# Designing a minibinder against FliW

The surface this binder covers on FliW, a flagellar assembly protein from Micrococcales, is built from β-strands, their neighboring loops and a tyrosine on a helix. It mixes hydrophobic side chains with charged ones and exposed backbone.

Target sequence: MISSIHFLESLPGLSPATDFDLTSLDDAGLLFSLRGAQDSTRLFAIQPGPYFSEYEPTFGSEVLSALSLDGADDDRRAVLVIVTPSQPDTPATANLLAPLVVNTETGDALQVILEGASWPVRAPLVAA

Starting binder, a helical miniprotein of 63 residues: SRRSEIERLLDRLDRVLNPEVPGDPDYDEMEEIMDELKDYGFSVEMVMLYTLEELRARLRALQ

Predicted structure:
């Protein structure tokens, strides 16, 4: 699995950093930590499919081309969503409106806002 | 005791996730706590996704 992500554009409202170290947090490979390569920024992400079975985002050809992906079925395409960990009285939430699309061969990535979709920015996320 | 060690870890987790001073939580300490809790049967998924109340309820159910 890749250990570095390079965002082609910085993440609006989250960090000016574009380079992150990626660490898997669980044995199943569903939870990840993103640490800014040259600053203290820390973000968390998940693979959304096991948690949101109806979530199947699609991306335009301009996004896939920018990431050097050959199309929607490219084996190198991965989708992650940013997660805010649980708080004492508040469940963890996932940003389903703005997934991260990653080329797993190069580590290049983009955050994509799914325009025209009604996916929530703070979808409740609870372990079984 | 085992229970009081887990309670201490959950209290530390609460403070990490709710820092009194504005700023990012100490995520290195969070990961350290998660590793220790894993030894007591609390998976990383549980620790990241459950509320503290849910985690404390699981502790009460252990004995």
């Amino acid at each position: 699995m890749i250990s570095s992500i390079h965002f082609l554009e910085s993440l609006p409202g989250l960090s000016p950093a574009t380079d992150f170290d990626l660490t898997s947090l669980d044995d199943a490979g569903l939870l990840f930590s993103l640490r800014g390569a040259q600053d203290s920024t820390r973000l968390f992400a998940i693979q959304p499919g096991p948690y949101f079975s109806e979530y199947e985002p699609t991306f335009g050809s301009e996004v896939l081309s920018a990431l050097s992906l050959d199309g929607a079925d490219d084996d190198r395409r991965a989708v992650l969503v940013i997660v805010t960990p649980s708080q004492p009285d508040t469940p963890a939430t996932a940003n389903l409106l703005a997934p991260l699309v990653v080329n797993t061969e190069t580590g290049d990535a983009l955050q994509v806002i799914l325009e025209g979709a009604s996916w929530p920015v703070r979808a409740p996320l609870v372990a079984a | 005791s085992r229970r009081s060690e887990i309670e201490r870890l959950l209290d530390r987790l609460d403070r990490v996730l709710n820092p009194e001073v504005p700023g990012d939580p100490d995520y290195d300490e969070m990961e350290e706590i998660m590793d220790e809790l894993k030894d007591y049967g609390f998976s990383v998924e549980m620790v990241m996704l459950y509320t503290l109340e849910e985690l404390r309820a699981r502790l009460r159910a252990l004995q």

All structures and effects on binding here are computed, not measured. Each variant is compared with the parent sequence, meaning the best design so far, and all mutations are in the binder.

## Around target Y51 and P85

We begin with E45A. Binder E45, on helix 3, lies against target L31, Y51 and A127 and hydrogen-bonds to that tyrosine. In a word, the prediction is worse. The model finds no reliable placement for the variant, perhaps because alanine cannot supply the hydrogen bond, and E45 stays.

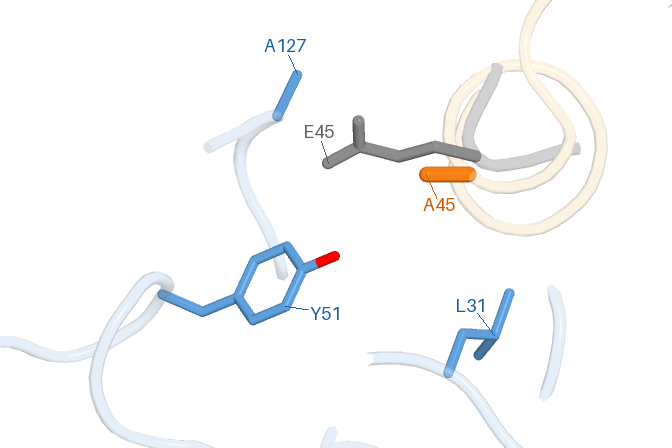
E45A beside target L31, Y51 and A127, with the old side chain gray, the new one orange and target residues blue. The close-ups each come from a single predicted structure, whose polar contacts are dashed; some don't hold up in repeat predictions, and the text doesn't count them.

P25L changes a binder loop proline that has no consistent contact with the target. The predicted outcome is a gain of affinity. The leucine rests on target P85, while binder Y27, E31 and V44 gain contacts with target L43, F44 and L31, respectively. Added hydrophobic surface and a less constrained loop may both help. P25L enters the parent sequence.

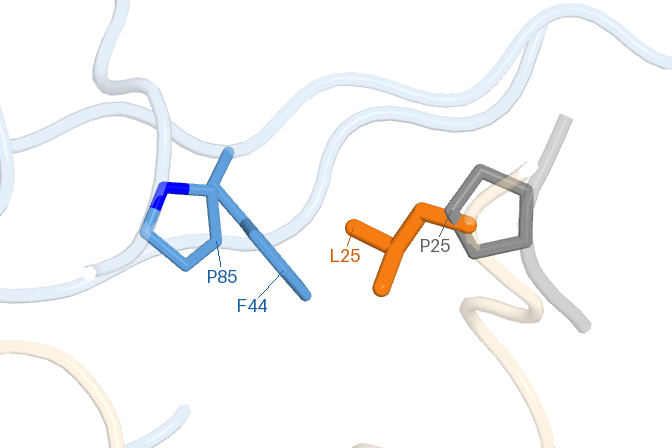
P25L with target F44 and P85.

M30S replaces a helix 2 methionine that touches target F44 and P85. It leaves the binder's modelled hold much looser. No dependable complex emerges; serine is probably too short and polar to cover those nonpolar rings.

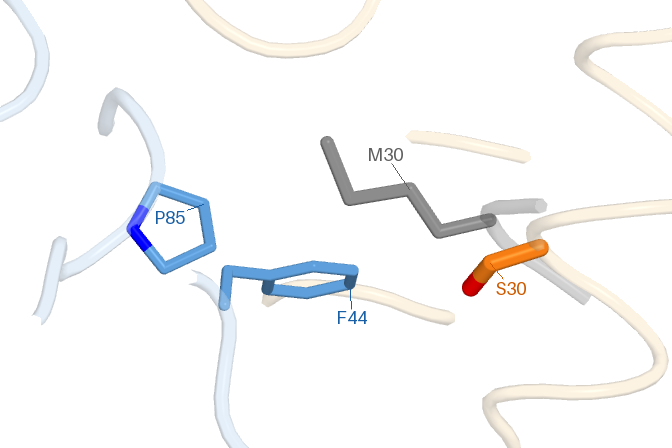
M30S with target F44 and P85.

L49F alters a helix 3 leucine lying against target Y51, L125 and A127. Per the model, it probably boosts affinity. Phenylalanine keeps those partners and also reaches target L31 and A92, suggesting that it fills a hydrophobic hollow more completely. Binder N18 loses its contact with target P88, but L49F is carried forward.

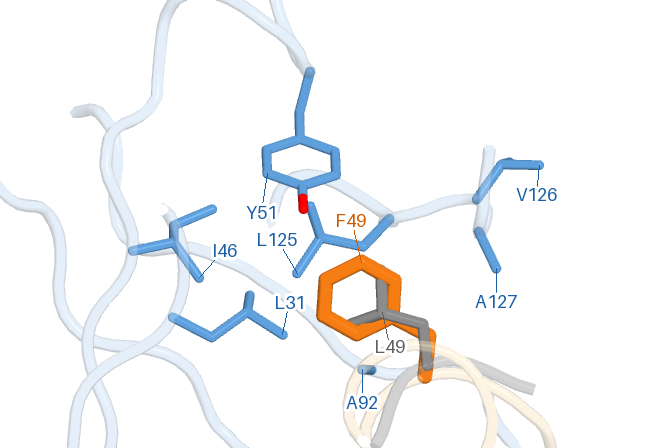
L49F with target L31, I46, Y51, A92, L125, V126 and A127.

E45A now returns, in a parent sequence carrying P25L and L49F. Here the glutamate touches target Y51, A127 and A128, hydrogen-bonding to the tyrosine and the A128 backbone. Summed up briefly, the prediction is much worse. Alanine touches only target L31, and losing the hydrogen bonds probably outweighs a new one from the backbone of binder M48 to target S86.

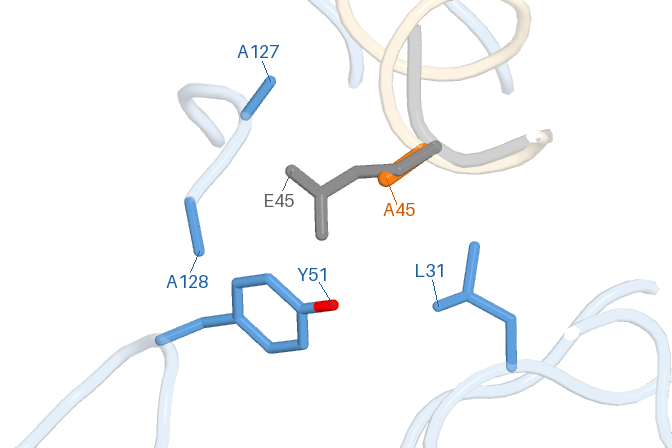
E45A with target L31, Y51, A127 and A128.

## Helix 2 on the target's strands

E31D shortens a glutamate that lies on target L25 and F44, hydrogen-bonds to target S33 and forms a salt bridge with target R35. The predicted outcome is a large loss of affinity. The model cannot settle on a bound arrangement. Since the charge is unchanged, reach seems to matter here.

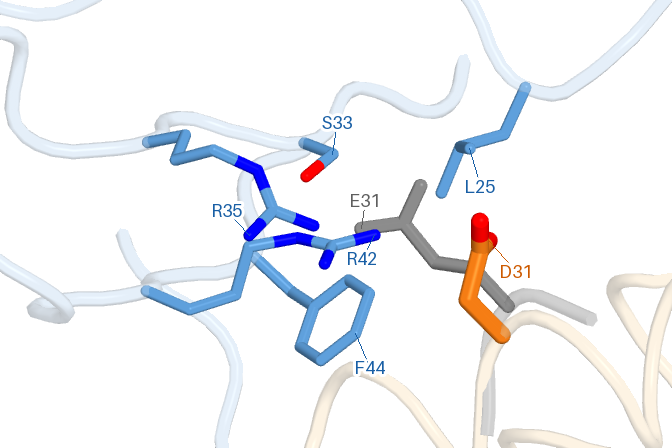
E31D with target L25, S33, R35, R42 and F44.

Y27W enlarges an aromatic side chain nestled against target R42, L43 and F44. The computed hold becomes far looser. The variant has no trustworthy placement, so we can only suspect that the indole fits poorly in the tyrosine's space.

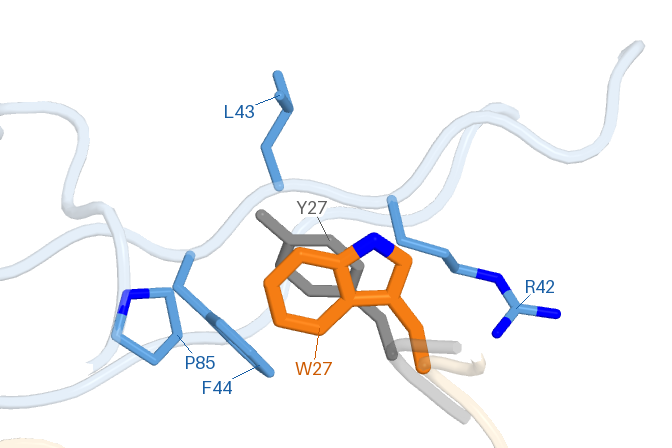
Y27W with target R42, L43, F44 and P85.

Y27L exchanges the same ring, on target R42, L43 and F44, for a branched aliphatic group. Per the model, this probably lowers affinity sharply. Leucine touches target S33, R35, R42 and F44, but binder D28 loses its salt bridge to target R42, and binder M30 and E31 leave target P85 and F44, respectively. Both substitutions suggest that tyrosine's particular shape helps seat helix 2, and Y27 stays.

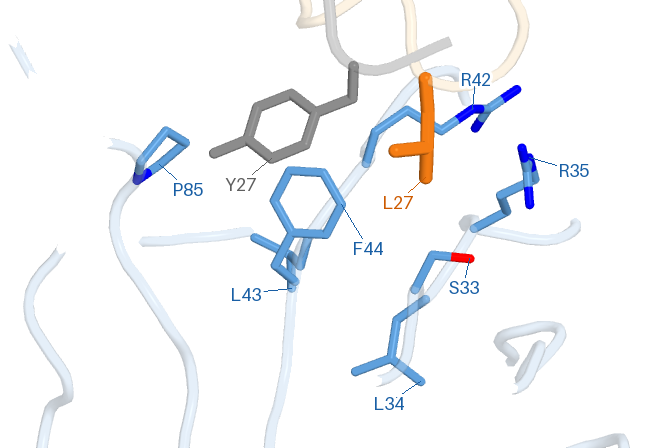
Y27L with target S33, L34, R35, R42, L43, F44 and P85.

## The target's C-terminal stretch

F49Y adds a hydroxyl to the ring that sits among target L31, Y51, A92, L125 and A127. The short verdict from the model is much worse. Tyrosine hydrogen-bonds to target Y51 and touches target L125 and V126, while binder E45 loses its bond to target Y51 and its contact with A127. The hydroxyl may both displace the ring and compete for the glutamate's partner.

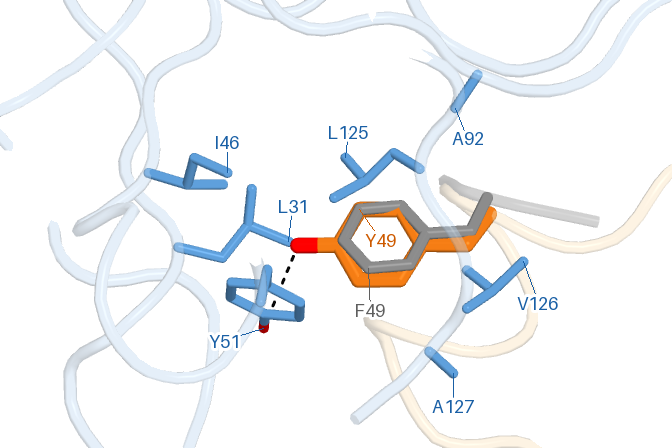
F49Y with target L31, I46, Y51, A92, L125, V126 and A127.

Y50F removes the hydroxyl from a binder loop residue that leans on target A127 and bonds through its backbone to target S86. The predicted outcome is essentially no change in affinity. Phenylalanine preserves both interactions, so the hydroxyl appears dispensable here. The parent sequence keeps Y50.

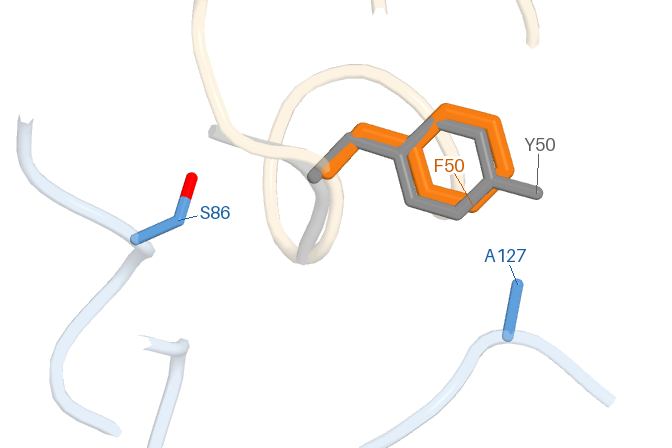
Y50F with target S86 and A127.

## Across the face from target F44 to Y51

M34I replaces a helix 2 methionine that rests on target F44. It leaves the modelled grip looser. Isoleucine makes no consistent target contact, although binder K38 gains a hydrogen bond to the backbone of target L25 and binder V44 meets target D26. The shorter, β-branched side chain probably cannot reach the ring.

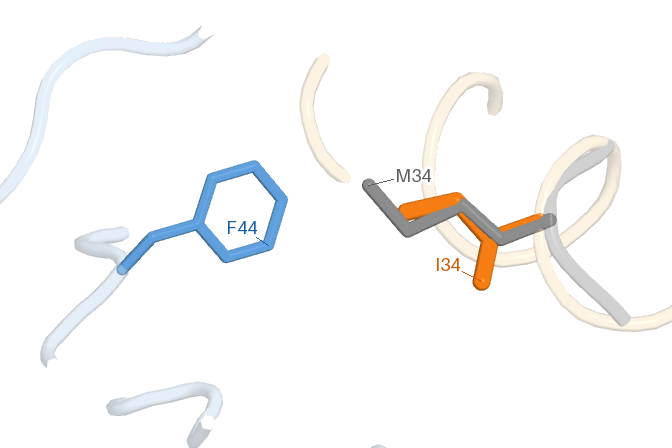
M34I with target F44.

E45Y puts an aromatic ring in place of the glutamate bonded to target Y51 and the A128 backbone. According to the model, affinity probably falls steeply. Tyrosine instead contacts and hydrogen-bonds to target D26, while binder M34 and V44 lose target F44 and L25, respectively. A bond to a different partner apparently does not replace the original ones.

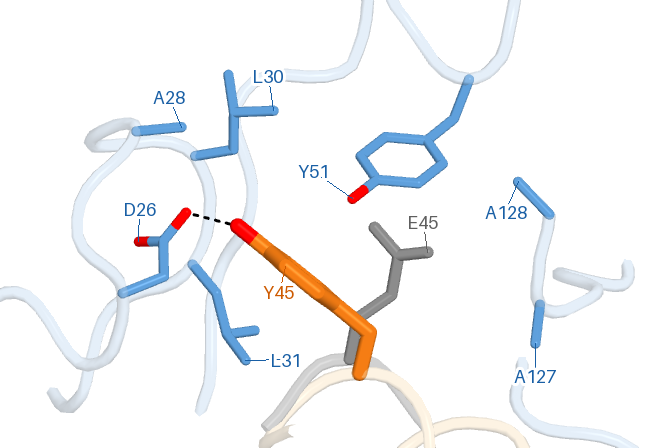
E45Y with target D26, A28, L30, L31, Y51, A127 and A128.

E31L removes the carboxylate that engages target S33 and R35, on a side chain that also touches target L25 and F44. Put briefly, the prediction is far worse. Leucine retains the hydrophobic contacts but neither polar one. Taken with E31D, this suggests that the position needs both length and an acidic tip.

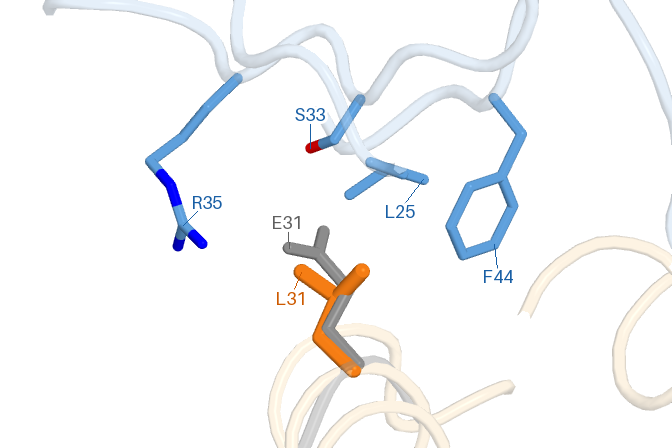
E31L with target L25, S33, R35 and F44.

V47H changes a helix 3 valine that only grazes target S86. The computed result is a large loss of affinity. No convincing complex is predicted, and the valine's slight contact does not explain why.

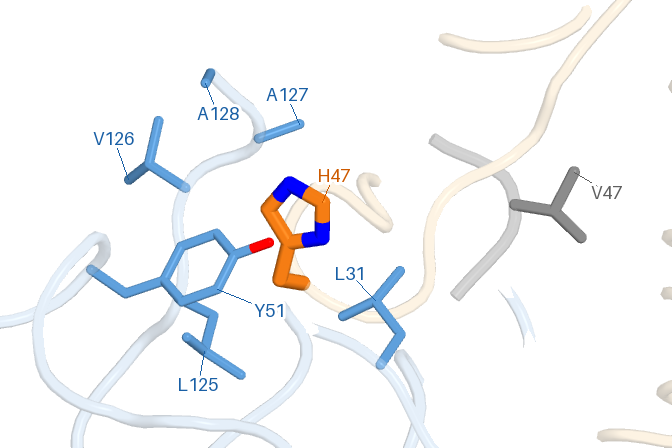
V47H, laid onto the parent sequence's pose, with target L31, Y51 and L125 through A128.

E45I offers a branched hydrocarbon where glutamate touches target A127 and bonds to target Y51 and A128. The predicted hold ends up much looser. Isoleucine contacts only target L31, and binder E31 slips off target L25. As with alanine, nonpolar contact seems a poor substitute for the hydrogen bonds.

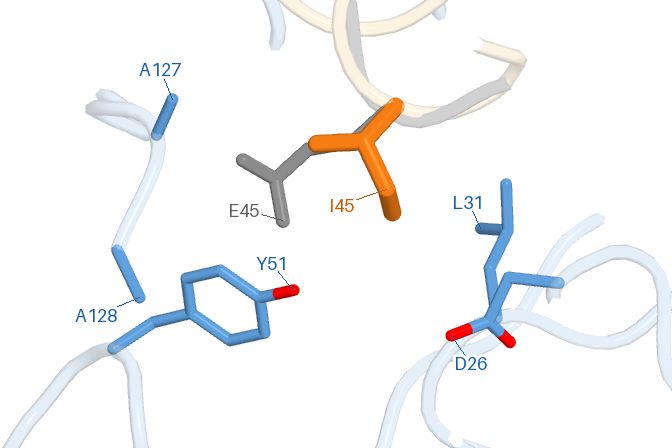
E45I with target D26, L31, Y51, A127 and A128.

E45D takes one methylene out of that same glutamate, next to target Y51, A127 and A128. Per the model, it probably raises affinity. Aspartate keeps the bonds to target Y51 and the A128 backbone and also touches target L31. Binder F49 gains target I46, and binder T51 gains target T90 and P91, although binder M30 leaves target P85 and binder M48 loses a backbone hydrogen bond with target S86. The shorter acid may let this region sit closer. E45D joins the parent sequence.

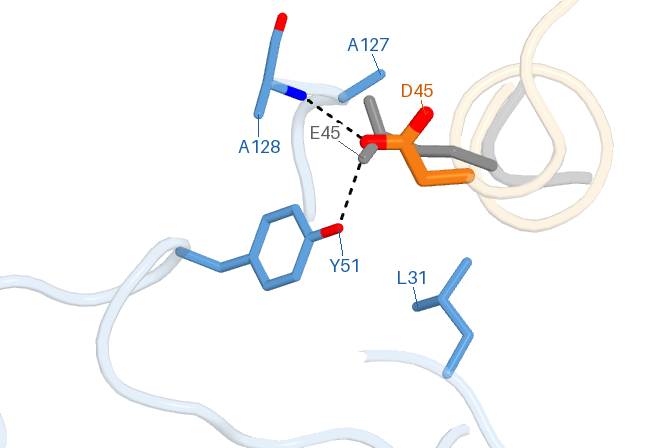
E45D with target L31, Y51, A127 and A128.

M34E introduces a charge where methionine meets target F44. In brief, the model rates it much worse. The binder cannot be placed with confidence, plausibly because a carboxylate is costly to desolvate against a phenyl ring. Given M34I as well, this position seems to favor a long nonpolar chain.

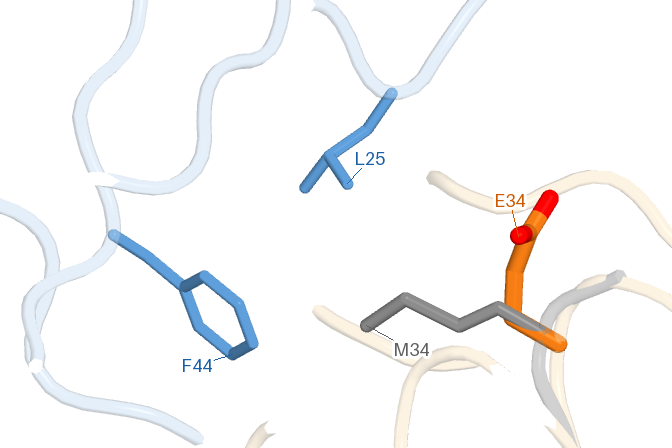
M34E, laid onto the parent sequence's pose, with target L25 and F44.

V44A trims a helix 3 valine that touches target L25 and L31. The predicted outcome is a loss of affinity. Alanine keeps only target L25, and binder M34 and D45 lose their packing against target F44 and Y51, respectively. Binder M30 regains target P85, and binder E31 switches its salt bridge from target R42 to R35. The smaller side chain probably leaves a gap that these shifts do not offset, so V44 stays.

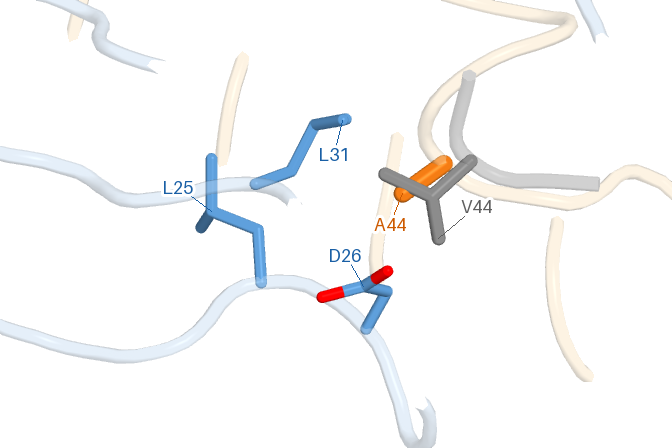
V44A with target L25, D26 and L31.

## The whole interface

The best design carries P25L, E45D and L49F. It is predicted to bind far better than the starting binder, with a confidently modelled interface.

Final sequence: SRRSEIERLLDRLDRVLNPEVPGDLDYDEMEEIMDELKDYGFSVDMVMFYTLEELRARLRALQ

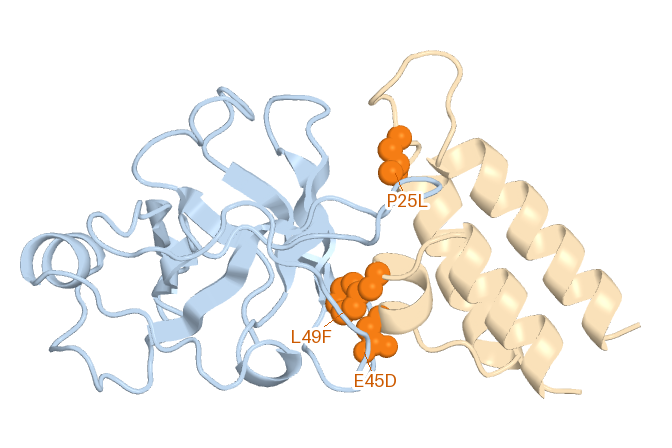
The final complex, with the target pale blue, the binder pale orange and the side chains changed by P25L, E45D and L49F as orange spheres.

The predictions favor a binder that covers two hydrophobic patches and meets the polar groups beside them. Around target F44 and P85, they favor leucine at binder position 25, tyrosine at 27 and long, nonpolar methionines at 30 and 34. Binder position 31 does best with glutamate, which reaches target S33 and a nearby arginine. Binder D28 pairs with target R35 and R42, and binder M48 lies on target F44, though no variant tests either.

Around target L31, Y51 and the C-terminus, the predictions favor valine at binder position 44, phenylalanine at 49 and an acid at 45, preferably aspartate. Binder position 50 accepts tyrosine or phenylalanine.

They disfavor shrinking binder residue 30, 31 or 44, removing the acid at 31 or 45, and placing tryptophan or leucine at 27, isoleucine or glutamate at 34, histidine at 47 or tyrosine at 49. Even a conservative mutation depends on its site: changing glutamate to aspartate improves predicted binding at 45 and greatly weakens it at 31.